Student: The target is the HTH crp-type domain of the anaerobic regulatory protein from Aggregatibacter actinomycetemcomitans.

Target sequence: MNAEERLAAFIYNLSQRYSARGFSAREFRLTMTRGDIGNYLGLTVETISRLLGRFQKLGVLSVQGKYITINNMA

Starting antibody Fv, numbered sequentially along each chain: VH: EVQLVESGGGLVQPGGSLRLSCAASGFTLGDLEMNWVRQAPGKGLEWVGEIGPKMQPGTTHYAESVKGRFTISRDDSKNSLYLQMNSLKTEDTAVYYCARGPHPIPWGGGGTEEDVPWGQGTTVTVSS VL: DIVMTQTPLSLSVTPGQPASISCKSSQSLYLTMGRNVLNWVLQKPGQSPQRLIYEASNRLSGVPDRFSGSGSGTDFTLKISRVEAEDVGVYYCMQTFTYPTFGQGTKLEIK

The predicted pose of the binder on its target:
């Protein structure tokens, strides 16, 4: 998978794990920093930040502080 | 009953070390973000650090005042949170609390958040 | 860091009278999902902190309805409609938009 696909899959997996525990799949707290996510996925913090910025411009998700809202997975 | 109980506080000299414990009951500690917060004598509340939930692995973060000296860890088999404090300074003198982080948003977005009690705290005194 | 500024820092109230505490954040606490991640916490004398209000206006279970929170974005208010002797203590606003930060506290006393 390319970098974009890896980050999207990571976010989707977290969403599904919250849902499996009876919590919102669309609105959740992300405690991992961009650096933490980058270390986990083998990507730089700049790449994570750029991709998250792109996802927000496309309207796929919103990032506000530590919160993620998933608007559209298409 | 949801409960957090801190222990391990005491009197220690500057440069010394101390390990605080926080035992949780009534919920699974690893499912949620957890925080350490302290209160110096006669002062307000100050965030010390956090550990993320199990499903967001490897994430600990610290206030600048304690970074490099304090380490947060969790033992899921004991449902317990720890704060290892090294190179202690007199300004670390405080009551230390463990606190559960924000409850995850319930399915459907509604519902009343249950009370998330703070522990009773444990006192750390760093003095010559 | 998000700076939380409370006013007043001290408040002396006659029993049965209203009280109001202001909290301002250095950046907006409003989420697009319509939530403001602002909490009110009370520390009674000799006790650990306890939450009263979450998401700016929602009372925790067991909190008397004389406590109400309001506000959005950067400006928040805690009101007590009729102060009782048991309400004495220090009130903190606390944000959880990022890692928690606290206001300086407002000491409520009975005169």
């Amino acid at each position: 998978m390319n970098a974009e696909e890896r980050l999207a899959a990571f976010i989707y997996n977290l969403s599904q794990r919250y849902s499996a525990r009876g919590f919102s799949a669309r609105e959740f707290r992300l405690t991992m920093t961009r650096g933490d996510i980058g270390n986990y996925l083998g990507l730089t913090v700049e790449t994570i930040s750029r991709l998250l910025g792109r996802f927000q411009k496309l309207g796929v998700l919103s990032v506000q502080g530590k919160y993620i809202t998933i608007n559209n997975m298409a | 009953e949801v409960q957090l109980v801190e222990s391990g506080g005491g009197l220690v000299q500057p440069g010394g070390s101390l390990r605080l414990s926080c035992a949780a009951s009534g919920f699974t500690l690893g499912d949620l973000e957890m925080n350490w917060v302290r209160q110096a004598p006669g002062k307000g509340l100050e965030w010390v650090g956090e550990i993320g939930p199990k499903m967001q692995p490897g994430t600990t973060h610290y206030a600048e005042s304690v970074k490099g000296r304090f380490t947060i860890s969790r033992d899921d088999s004991k449902n317990s949170l720890y704060l290892q404090m090294n190179s202690l300074k007199t300004e670390d003198t405080a009551v230390y609390y463990c606190a559960r982080g924000p409850h995850p948003i319930p399915w459907g977005g509604g519902g009343t958040e249950e009370d998330v009690p703070w522990g009773q705290g444990t006192t750390v005194t760093v003095s010559s | 860091d998000i700076v939380m500024t409370q006013t007043p820092l001290s408040l002396s109230v006659t029993p049965g009278q209203p009280a109001s505490i202001s909290c301002k954040s250095s950046q907006s606490l409003y989420l697009t999902m319509g939530r403001n991640v602002l909490n009110w916490v009370l520390q009674k004398p000799g006790q650990s902190p306890q939450r009263l209000i979450y998401e700016a206006s929602n009372r925790l279970s067991g909190v008397p309805d004389r406590f109400s929170g309001s506000g959005s974005g950067t400006d928040f208010t805690l009101k007590i409609s009729r102060v009782e002797a048991e309400d004495v203590g220090v009130y903190y606003c606390m944000q959880t938009f990022t890692y928690p930060t606290f206001g300086q506290g407002t000491k409520l006393e009975i005169k």

Tutor: Every structure and outcome here reflects a prediction of the interface, with nothing measured in a lab.

Student: What happens with heavy-chain proline 102 to glycine and light-chain threonine 32 to alanine?

Tutor: This variant slightly underperforms the start in silico, so the start remains our reference, the best design so far. In CDR-H3, glycine gives up proline's packing against target Arg29. In CDR-L1, alanine loses the side-chain hydrogen bond to target Gln64, though it adds contacts with Glu27 and Thr69. Either loss could be responsible.

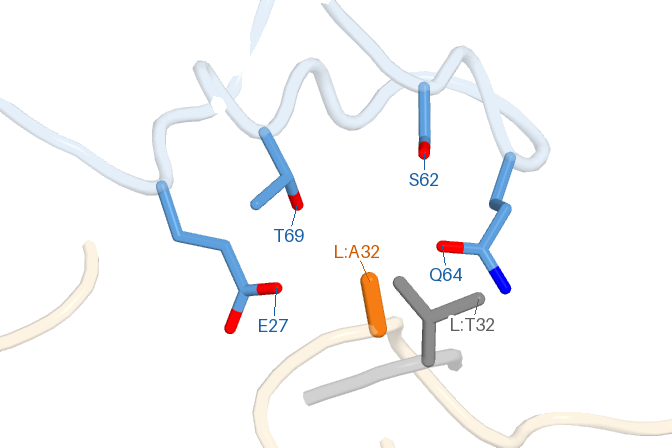
Light-chain threonine 32 to alanine, with the old side chain gray, the new one orange, and target Glu27, Ser62, Gln64 and Thr69 blue. The close-ups each come from a single predicted structure, whose polar contacts are dashed; the description keeps to bonds found in a majority of the models.

Student: How about heavy-chain proline 106 to phenylalanine with light-chain arginine 35 to lysine?

Tutor: The pair underperforms in silico. The new CDR-H3 ring rests against target Phe23, which proline only grazed, but CDR-L1 loses its salt bridge to target Glu27. Lysine keeps the charge, yet may lack the reach and geometry of arginine's forked tip.

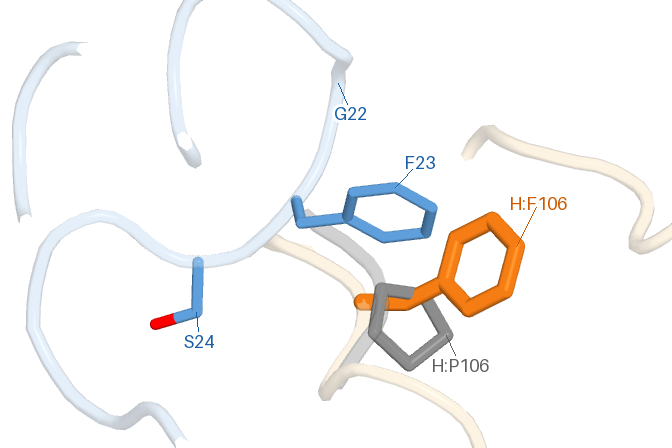
Heavy-chain proline 106 to phenylalanine, beside target Gly22, Phe23 and Ser24.

Student: And two light-chain mutations, leucine 31 to isoleucine and threonine 96 to glutamate?

Tutor: The prediction is about level with the reference. Isoleucine in CDR-L1 covers target Gln64 and Tyr67 as leucine did. Position 96 in CDR-L3 bonds to target Arg29 through its backbone, and the added negative charge forms no salt bridge there.

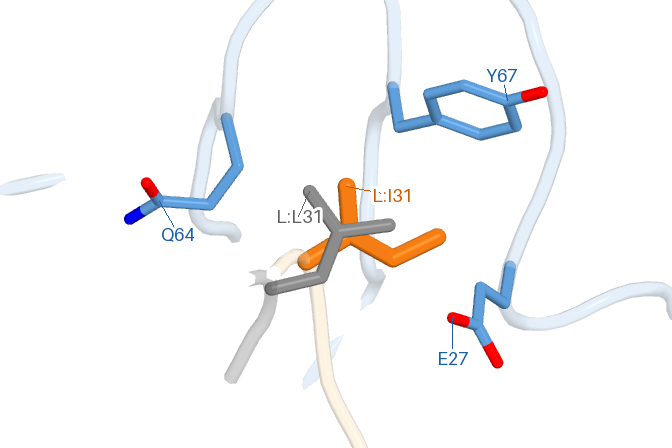
Light-chain leucine 31 to isoleucine, near target Glu27, Gln64 and Tyr67.

Student: What of heavy-chain methionine 55 to tyrosine and light-chain phenylalanine 97 to histidine?

Tutor: In silico, that underperforms. Tyrosine in CDR-H2 spreads farther along a target helix, adding Leu14 and Arg21, but the backbone hydrogen bond to Arg17 disappears. Histidine retains the CDR-L3 contacts with target Gln64, Gly65 and Lys66, though it is more polar. The contacts don't single out a cause.

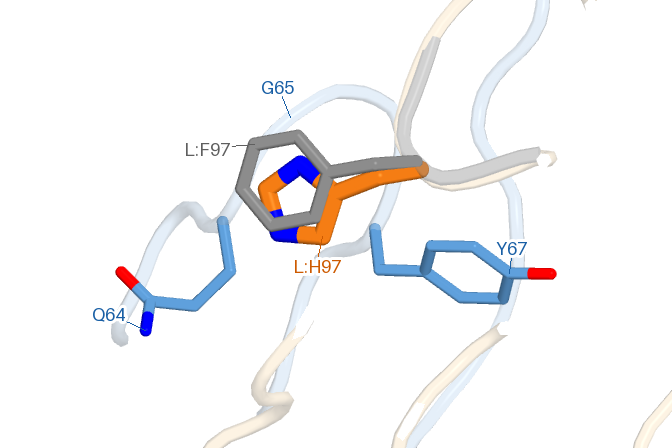
Light-chain phenylalanine 97 to histidine, with target Gln64, Gly65 and Tyr67.

Student: Suppose the heavy chain takes glutamate 33 to tyrosine and threonine 59 to serine?

Tutor: It underperforms the reference in silico. Both new side chains form hydrogen bonds, tyrosine to target Tyr18 and serine to target Thr31. However, CDR-H1 loses its salt bridge to target Arg29, and heavy-chain Glu50 loses its bridge to target Lys66. Neutral bonds may be a poor exchange beside these positive residues, or the ring may be too bulky.

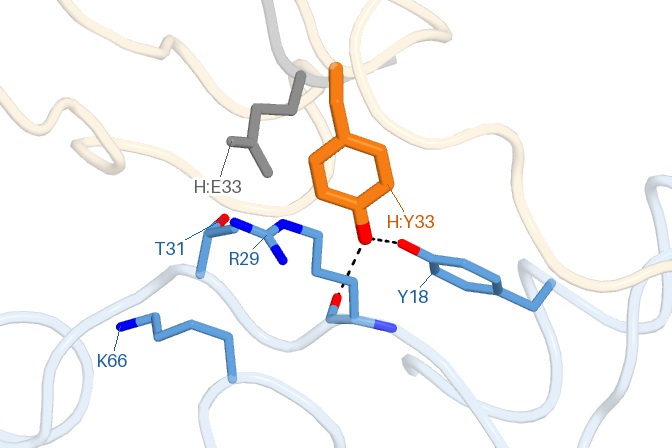
Heavy-chain glutamate 33 to tyrosine, among target Tyr18, Arg29, Thr31 and Lys66.

Student: What about heavy-chain isoleucine 105 to proline with light-chain threonine 32 to serine?

Tutor: That roughly ties in silico, so the reference stays. Proline keeps the CDR-H3 backbone bond to target Ser24 while losing contact with Glu27. Serine retains a hydroxyl and both hydrogen bonds to target Gln64, so threonine's methyl seems dispensable.

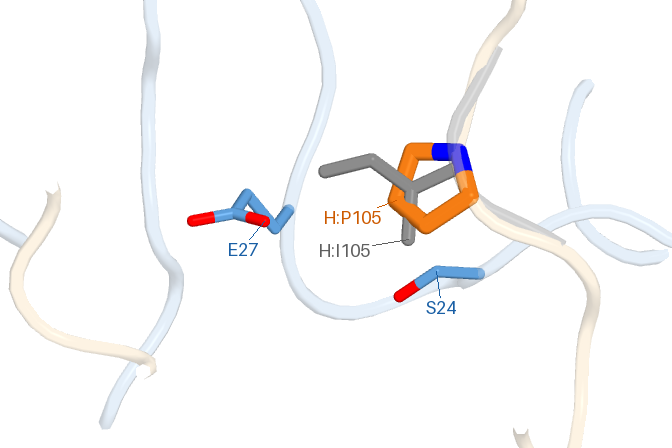
Heavy-chain isoleucine 105 to proline, beside target Ser24 and Glu27.

Student: And heavy-chain tryptophan 107 to arginine with light-chain valine 37 to proline?

Tutor: This variant outperforms in silico and becomes the reference, carrying both mutations forward. Tryptophan in CDR-H3 lay against target Ser19 and Phe23. Arginine stays against Phe23 and hydrogen-bonds to both the side chain and backbone of Ser19, suggesting that a flexible donor suits this junction of helix and loop. Proline in CDR-L1 meets target Tyr67 as valine did.

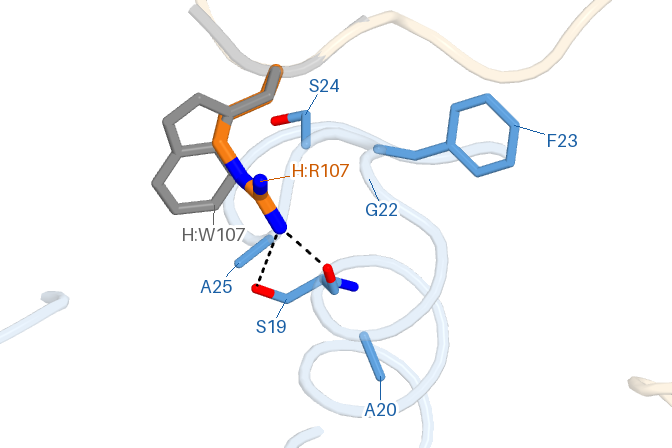
Heavy-chain tryptophan 107 to arginine, with target Ser19, Gly22, Phe23 and Ser24.

Student: From there, what do heavy-chain isoleucine 105 to proline and light-chain methionine 33 to serine do?

Tutor: They slightly outperform in silico, and both join the reference. Proline holds the backbone bond to target Ser24 and adds contact with Phe28. Serine in CDR-L1 replaces methionine's packing with a hydrogen bond to target Glu27, a natural partner for a hydroxyl. The same proline appeared in a tie earlier, so serine or the changed surroundings may make the difference.

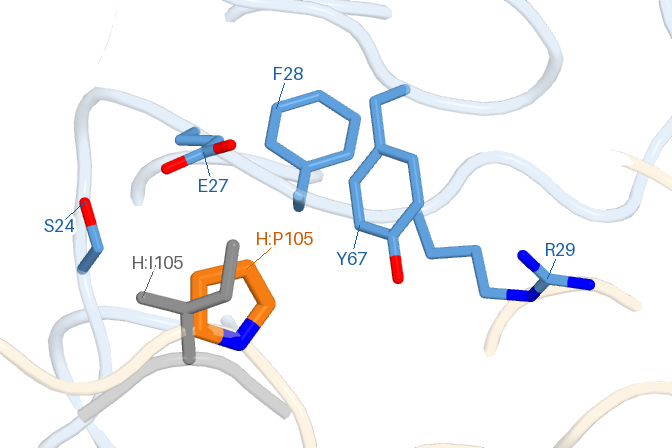
Heavy-chain isoleucine 105 to proline, among target Ser24, Glu27, Phe28 and Tyr67.

Student: How do proline 57 to leucine and histidine 103 to proline fare, both heavy-chain?

Tutor: Together they outperform in silico, giving a new reference. Proline 57 in CDR-H2 had only brushed target Met32 and Tyr40, whereas leucine settles against both, plausibly burying more hydrophobic surface. Position 103 loses its contact with target Phe23, so any benefit from that proline is probably indirect, perhaps a stiffer CDR-H3.

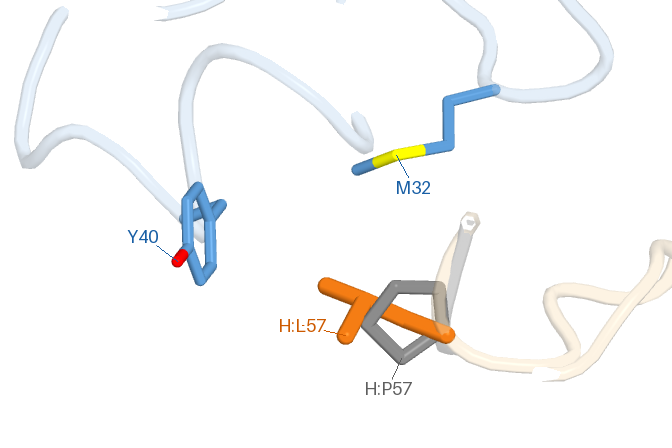
Heavy-chain proline 57 to leucine, beside target Met32 and Tyr40.

Student: What follows from heavy-chain methionine 55 to tyrosine and proline 104 to phenylalanine?

Tutor: The variant underperforms in silico. Tyrosine again adds target Leu14 and Arg21, and phenylalanine in CDR-H3 reaches target Arg29. Meanwhile, heavy-chain Glu33 loses its packing with target Arg29 and its salt bridge to Lys66. Both variants with this tyrosine fall behind, which casts suspicion on it without isolating it.

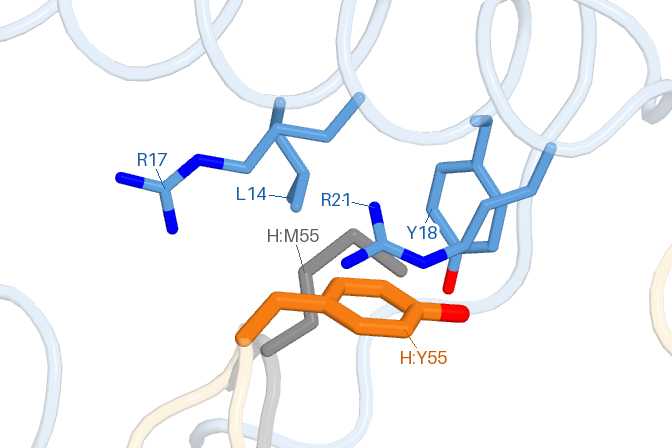
Heavy-chain methionine 55 to tyrosine, with target Leu14, Arg17, Tyr18 and Arg21.

Student: And heavy-chain glutamate 33 to glutamine with glutamine 56 to methionine?

Tutor: It comes out about even in silico. Glutamine at 33 trades salt bridges with target Arg29 and Lys66 for a hydrogen bond to Arg29. Methionine in CDR-H2 gives up the hydrogen bonds at 56 but lies among target Leu14, Tyr18, Phe28, Leu30 and Met32. That hydrophobic fit may offset the polar losses.

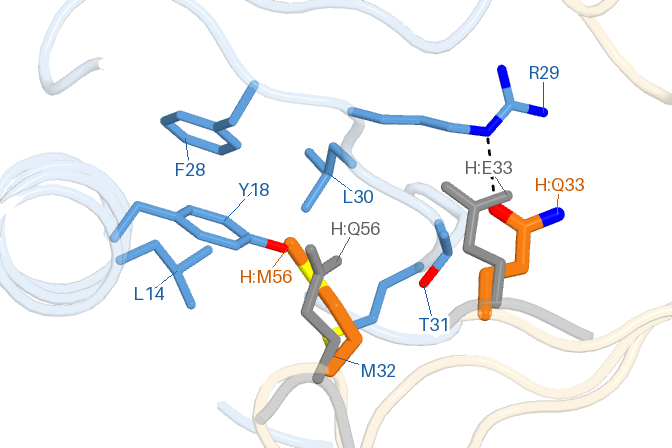
Heavy-chain glutamine 56 to methionine and glutamate 33 to glutamine, with target Tyr18, Phe28, Arg29, Thr31 and Met32.

Student: What if heavy-chain proline 104 and arginine 107 both go to leucine?

Tutor: Then the design underperforms in silico. Leucine at 104 touches target Tyr18 and Phe23, just as proline did. At 107, leucine lies against target Gly22 and Phe23 but cannot supply arginine's hydrogen bonds to Ser19. That is a plausible cost, as is losing proline's rigidity.

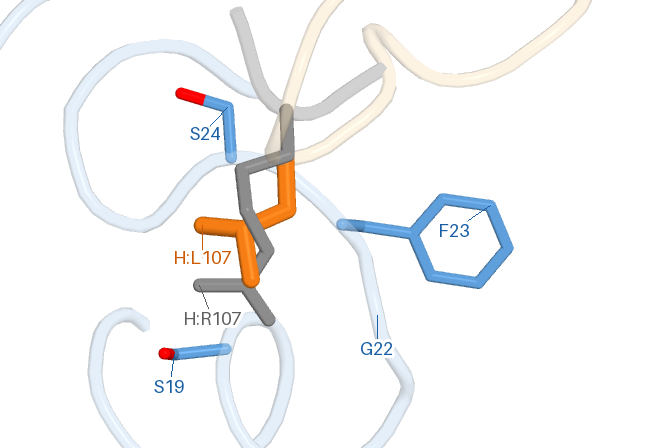
Heavy-chain arginine 107 to leucine, near target Ser19, Gly22, Phe23 and Ser24.

Student: How about heavy-chain threonine 59 to leucine with proline 104 to phenylalanine?

Tutor: This one roughly matches the reference in silico and is not carried forward. Leucine in CDR-H2 keeps target Asp36 and adds Met32, while phenylalanine adds target Phe28 and Arg29. Heavy-chain Glu33 again loses its packing against that arginine, so the ring may partly be taking over a neighbor's role.

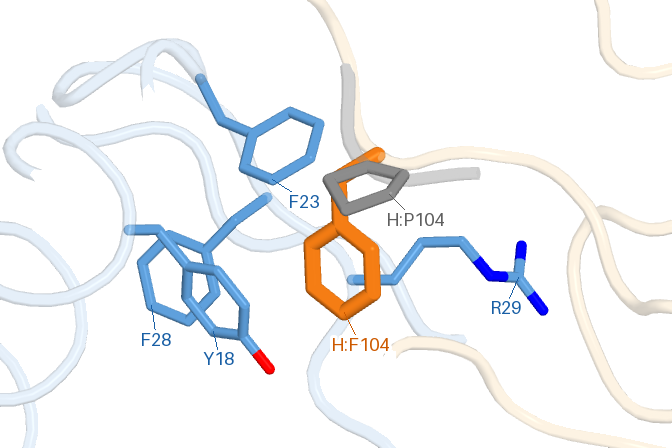
Heavy-chain proline 104 to phenylalanine, among target Tyr18, Phe23, Phe28 and Arg29.

Student: And heavy-chain glutamine 56 to methionine with proline 105 to phenylalanine?

Tutor: The predicted standing hardly moves. Methionine again keeps hydrophobic contacts while dropping glutamine's hydrogen bonds. Phenylalanine preserves the backbone bond to target Ser24 and extends to Tyr67. Both positions seem to accept more than one kind of side chain.

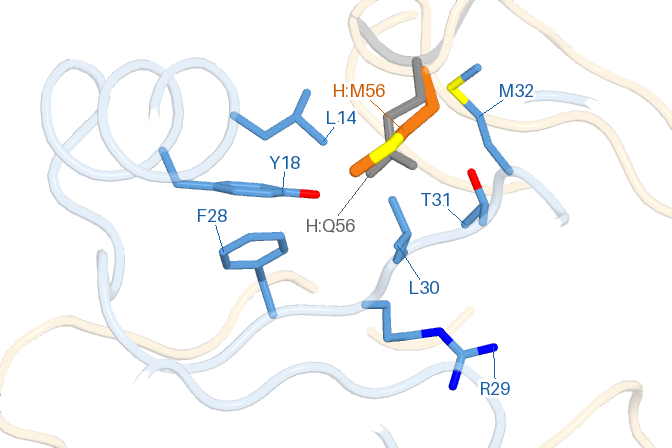
Heavy-chain glutamine 56 to methionine, with target Leu14, Tyr18, Leu30 and Met32.

Student: What about heavy-chain proline 105 to asparagine and light-chain leucine 31 to tryptophan?

Tutor: That combination underperforms in silico. Tryptophan gains a hydrogen bond to target Thr69, but asparagine loses the backbone bond to target Ser24, and heavy-chain Arg107 loses its bonds to target Ser19. Neighboring CDR-H3 residues find new partners, suggesting that the loop shifts. Either mutation could drive that.

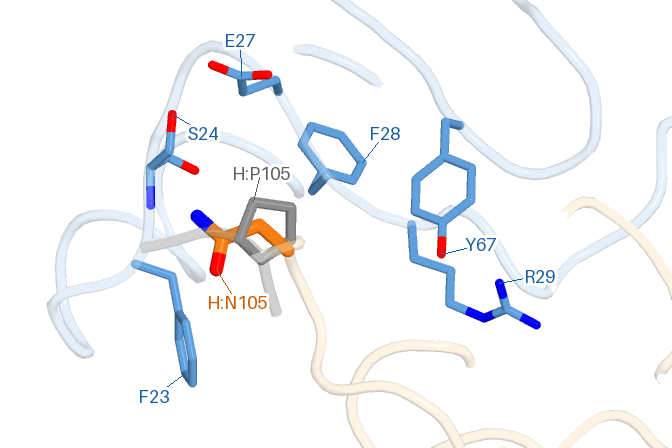
Heavy-chain proline 105 to asparagine, near target Phe23, Ser24, Glu27 and Phe28.

Student: How does heavy-chain proline 104 to isoleucine do with light-chain proline 37 to phenylalanine?

Tutor: Against the reference, it underperforms in silico. The direct contacts don't explain why: isoleucine still meets target Tyr18 and Phe23, and phenylalanine meets target Tyr67. Added bulk may disturb neighbors, since heavy-chain Glu33 loses its bridge to target Lys66 and light-chain Tyr30 its backbone bond to target Gln64.

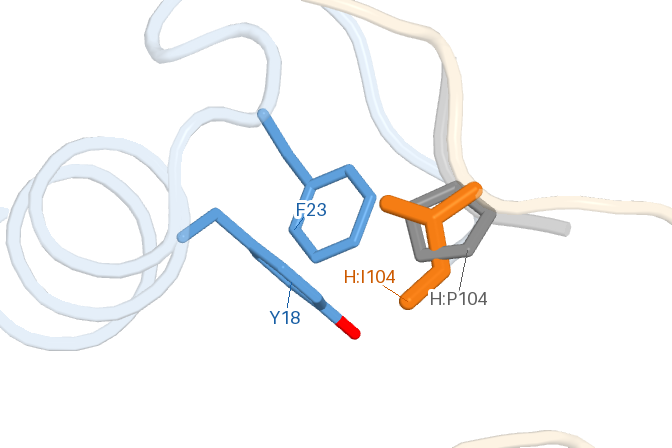
Heavy-chain proline 104 to isoleucine, beside target Tyr18 and Phe23.

Student: And heavy-chain proline 103 to glutamine with light-chain proline 37 to valine?

Tutor: There is little to separate it from the reference in silico. Glutamine only skims target Phe23, and the restored valine keeps contact with target Tyr67. Neither proline looks essential, which hints that heavy-chain Arg107 and Leu57 mattered more in their earlier pairings, although neither appears as a lone mutation.

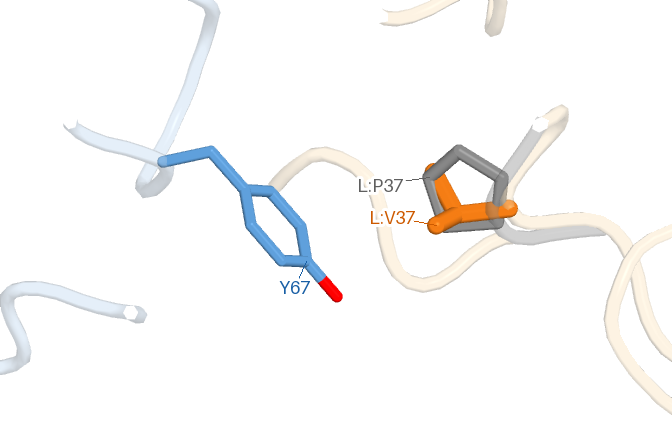
Light-chain proline 37 to valine, beside target Tyr67.

Student: What comes of heavy-chain threonine 59 to asparagine and light-chain phenylalanine 97 to leucine?

Tutor: They perform on a par with the reference in silico. Asparagine stays against target Asp36. Leucine keeps the contacts with target Gln64 and Gly65 and the backbone bond to Lys66, and adds Tyr67, so an aromatic ring appears unnecessary here.

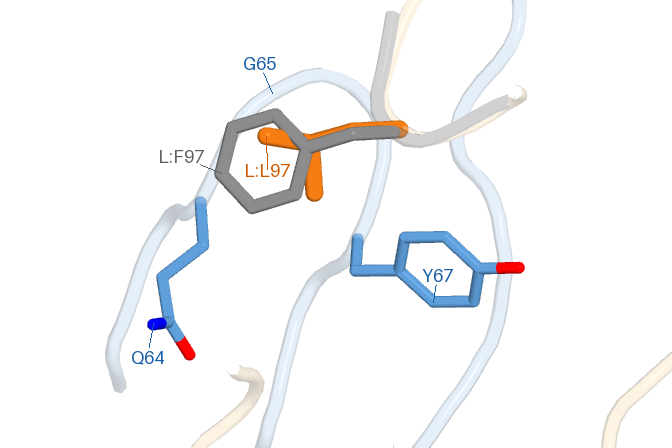
Light-chain phenylalanine 97 to leucine, with target Gln64, Gly65 and Tyr67.

Student: And heavy-chain proline 102 to glutamate with light-chain threonine 32 to lysine?

Tutor: The computed outcome is essentially unchanged. Glutamate rests against target Arg29 as proline did, without forming a salt bridge. Lysine keeps the backbone bond to target Gln64 and adds a hydrogen bond to Ser62, but heavy-chain Glu33 loses its bridge to target Lys66. These changes may cancel.

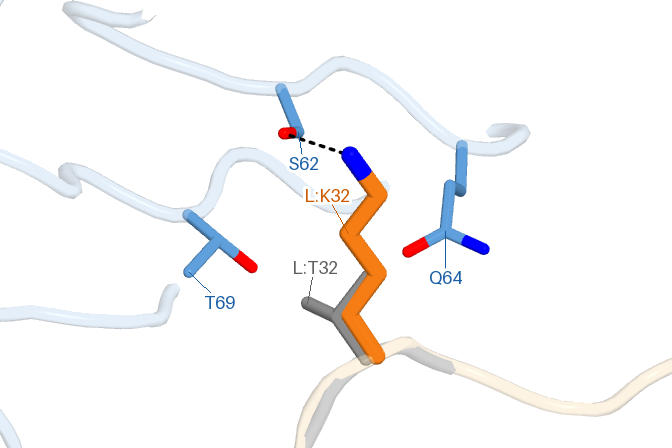
Light-chain threonine 32 to lysine, near target Ser62, Gln64 and Thr69.

Student: Which design is best overall?

Tutor: The reference with heavy-chain Leu57, Pro103, Pro105 and Arg107 and light-chain Ser33 and Pro37. It outperforms the start by a wide margin in silico, and its interface is predicted with confidence.

Its sequence: VH: EVQLVESGGGLVQPGGSLRLSCAASGFTLGDLEMNWVRQAPGKGLEWVGEIGPKMQLGTTHYAESVKGRFTISRDDSKNSLYLQMNSLKTEDTAVYYCARGPPPPPRGGGGTEEDVPWGQGTTVTVSS VL: DIVMTQTPLSLSVTPGQPASISCKSSQSLYLTSGRNPLNWVLQKPGQSPQRLIYEASNRLSGVPDRFSGSGSGTDFTLKISRVEAEDVGVYYCMQTFTYPTFGQGTKLEIK

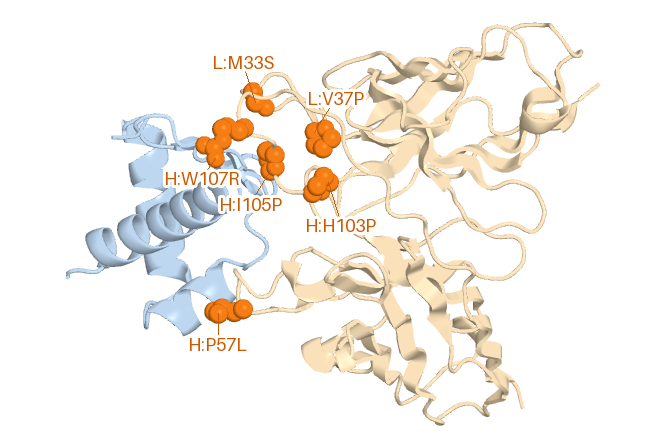
The whole final complex, with the target pale blue, the binder pale orange, and side chains that differ from the start as orange spheres.

Student: So what does this target want from a binder?

Tutor: Mutations come in pairs here, so individual preferences are inferences. In heavy-chain CDR-H3, the predictions favor a hydrogen-bond donor such as arginine at 107 for target Ser19, and a nonpolar residue at 105 that preserves the backbone bond to target Ser24. Proline at 104 is the safest partner for target Tyr18 and Phe23, though phenylalanine can be tolerated.

Elsewhere on the heavy chain, they favor leucine at 57 against target Met32 and Tyr40, methionine at 55 along the helix, and glutamine or methionine at 56. Heavy-chain Glu33 and Glu50 complement target Arg29 and Lys66, although glutamine at 33 holds level alongside methionine at 56.

On the light chain, they favor Ser33 and Arg35 as polar partners for target Glu27, compact nonpolar residues at 31 and 37 against target Tyr67, and phenylalanine or leucine at 97 beside target Gln64 and Gly65.

The predictions argue against tyrosine at heavy-chain 33 or 55, large rings at light-chain 31 or 37, and extra packing that comes at the cost of the salt bridge to target Glu27 or of CDR-H3's hold on target Ser19 and Ser24.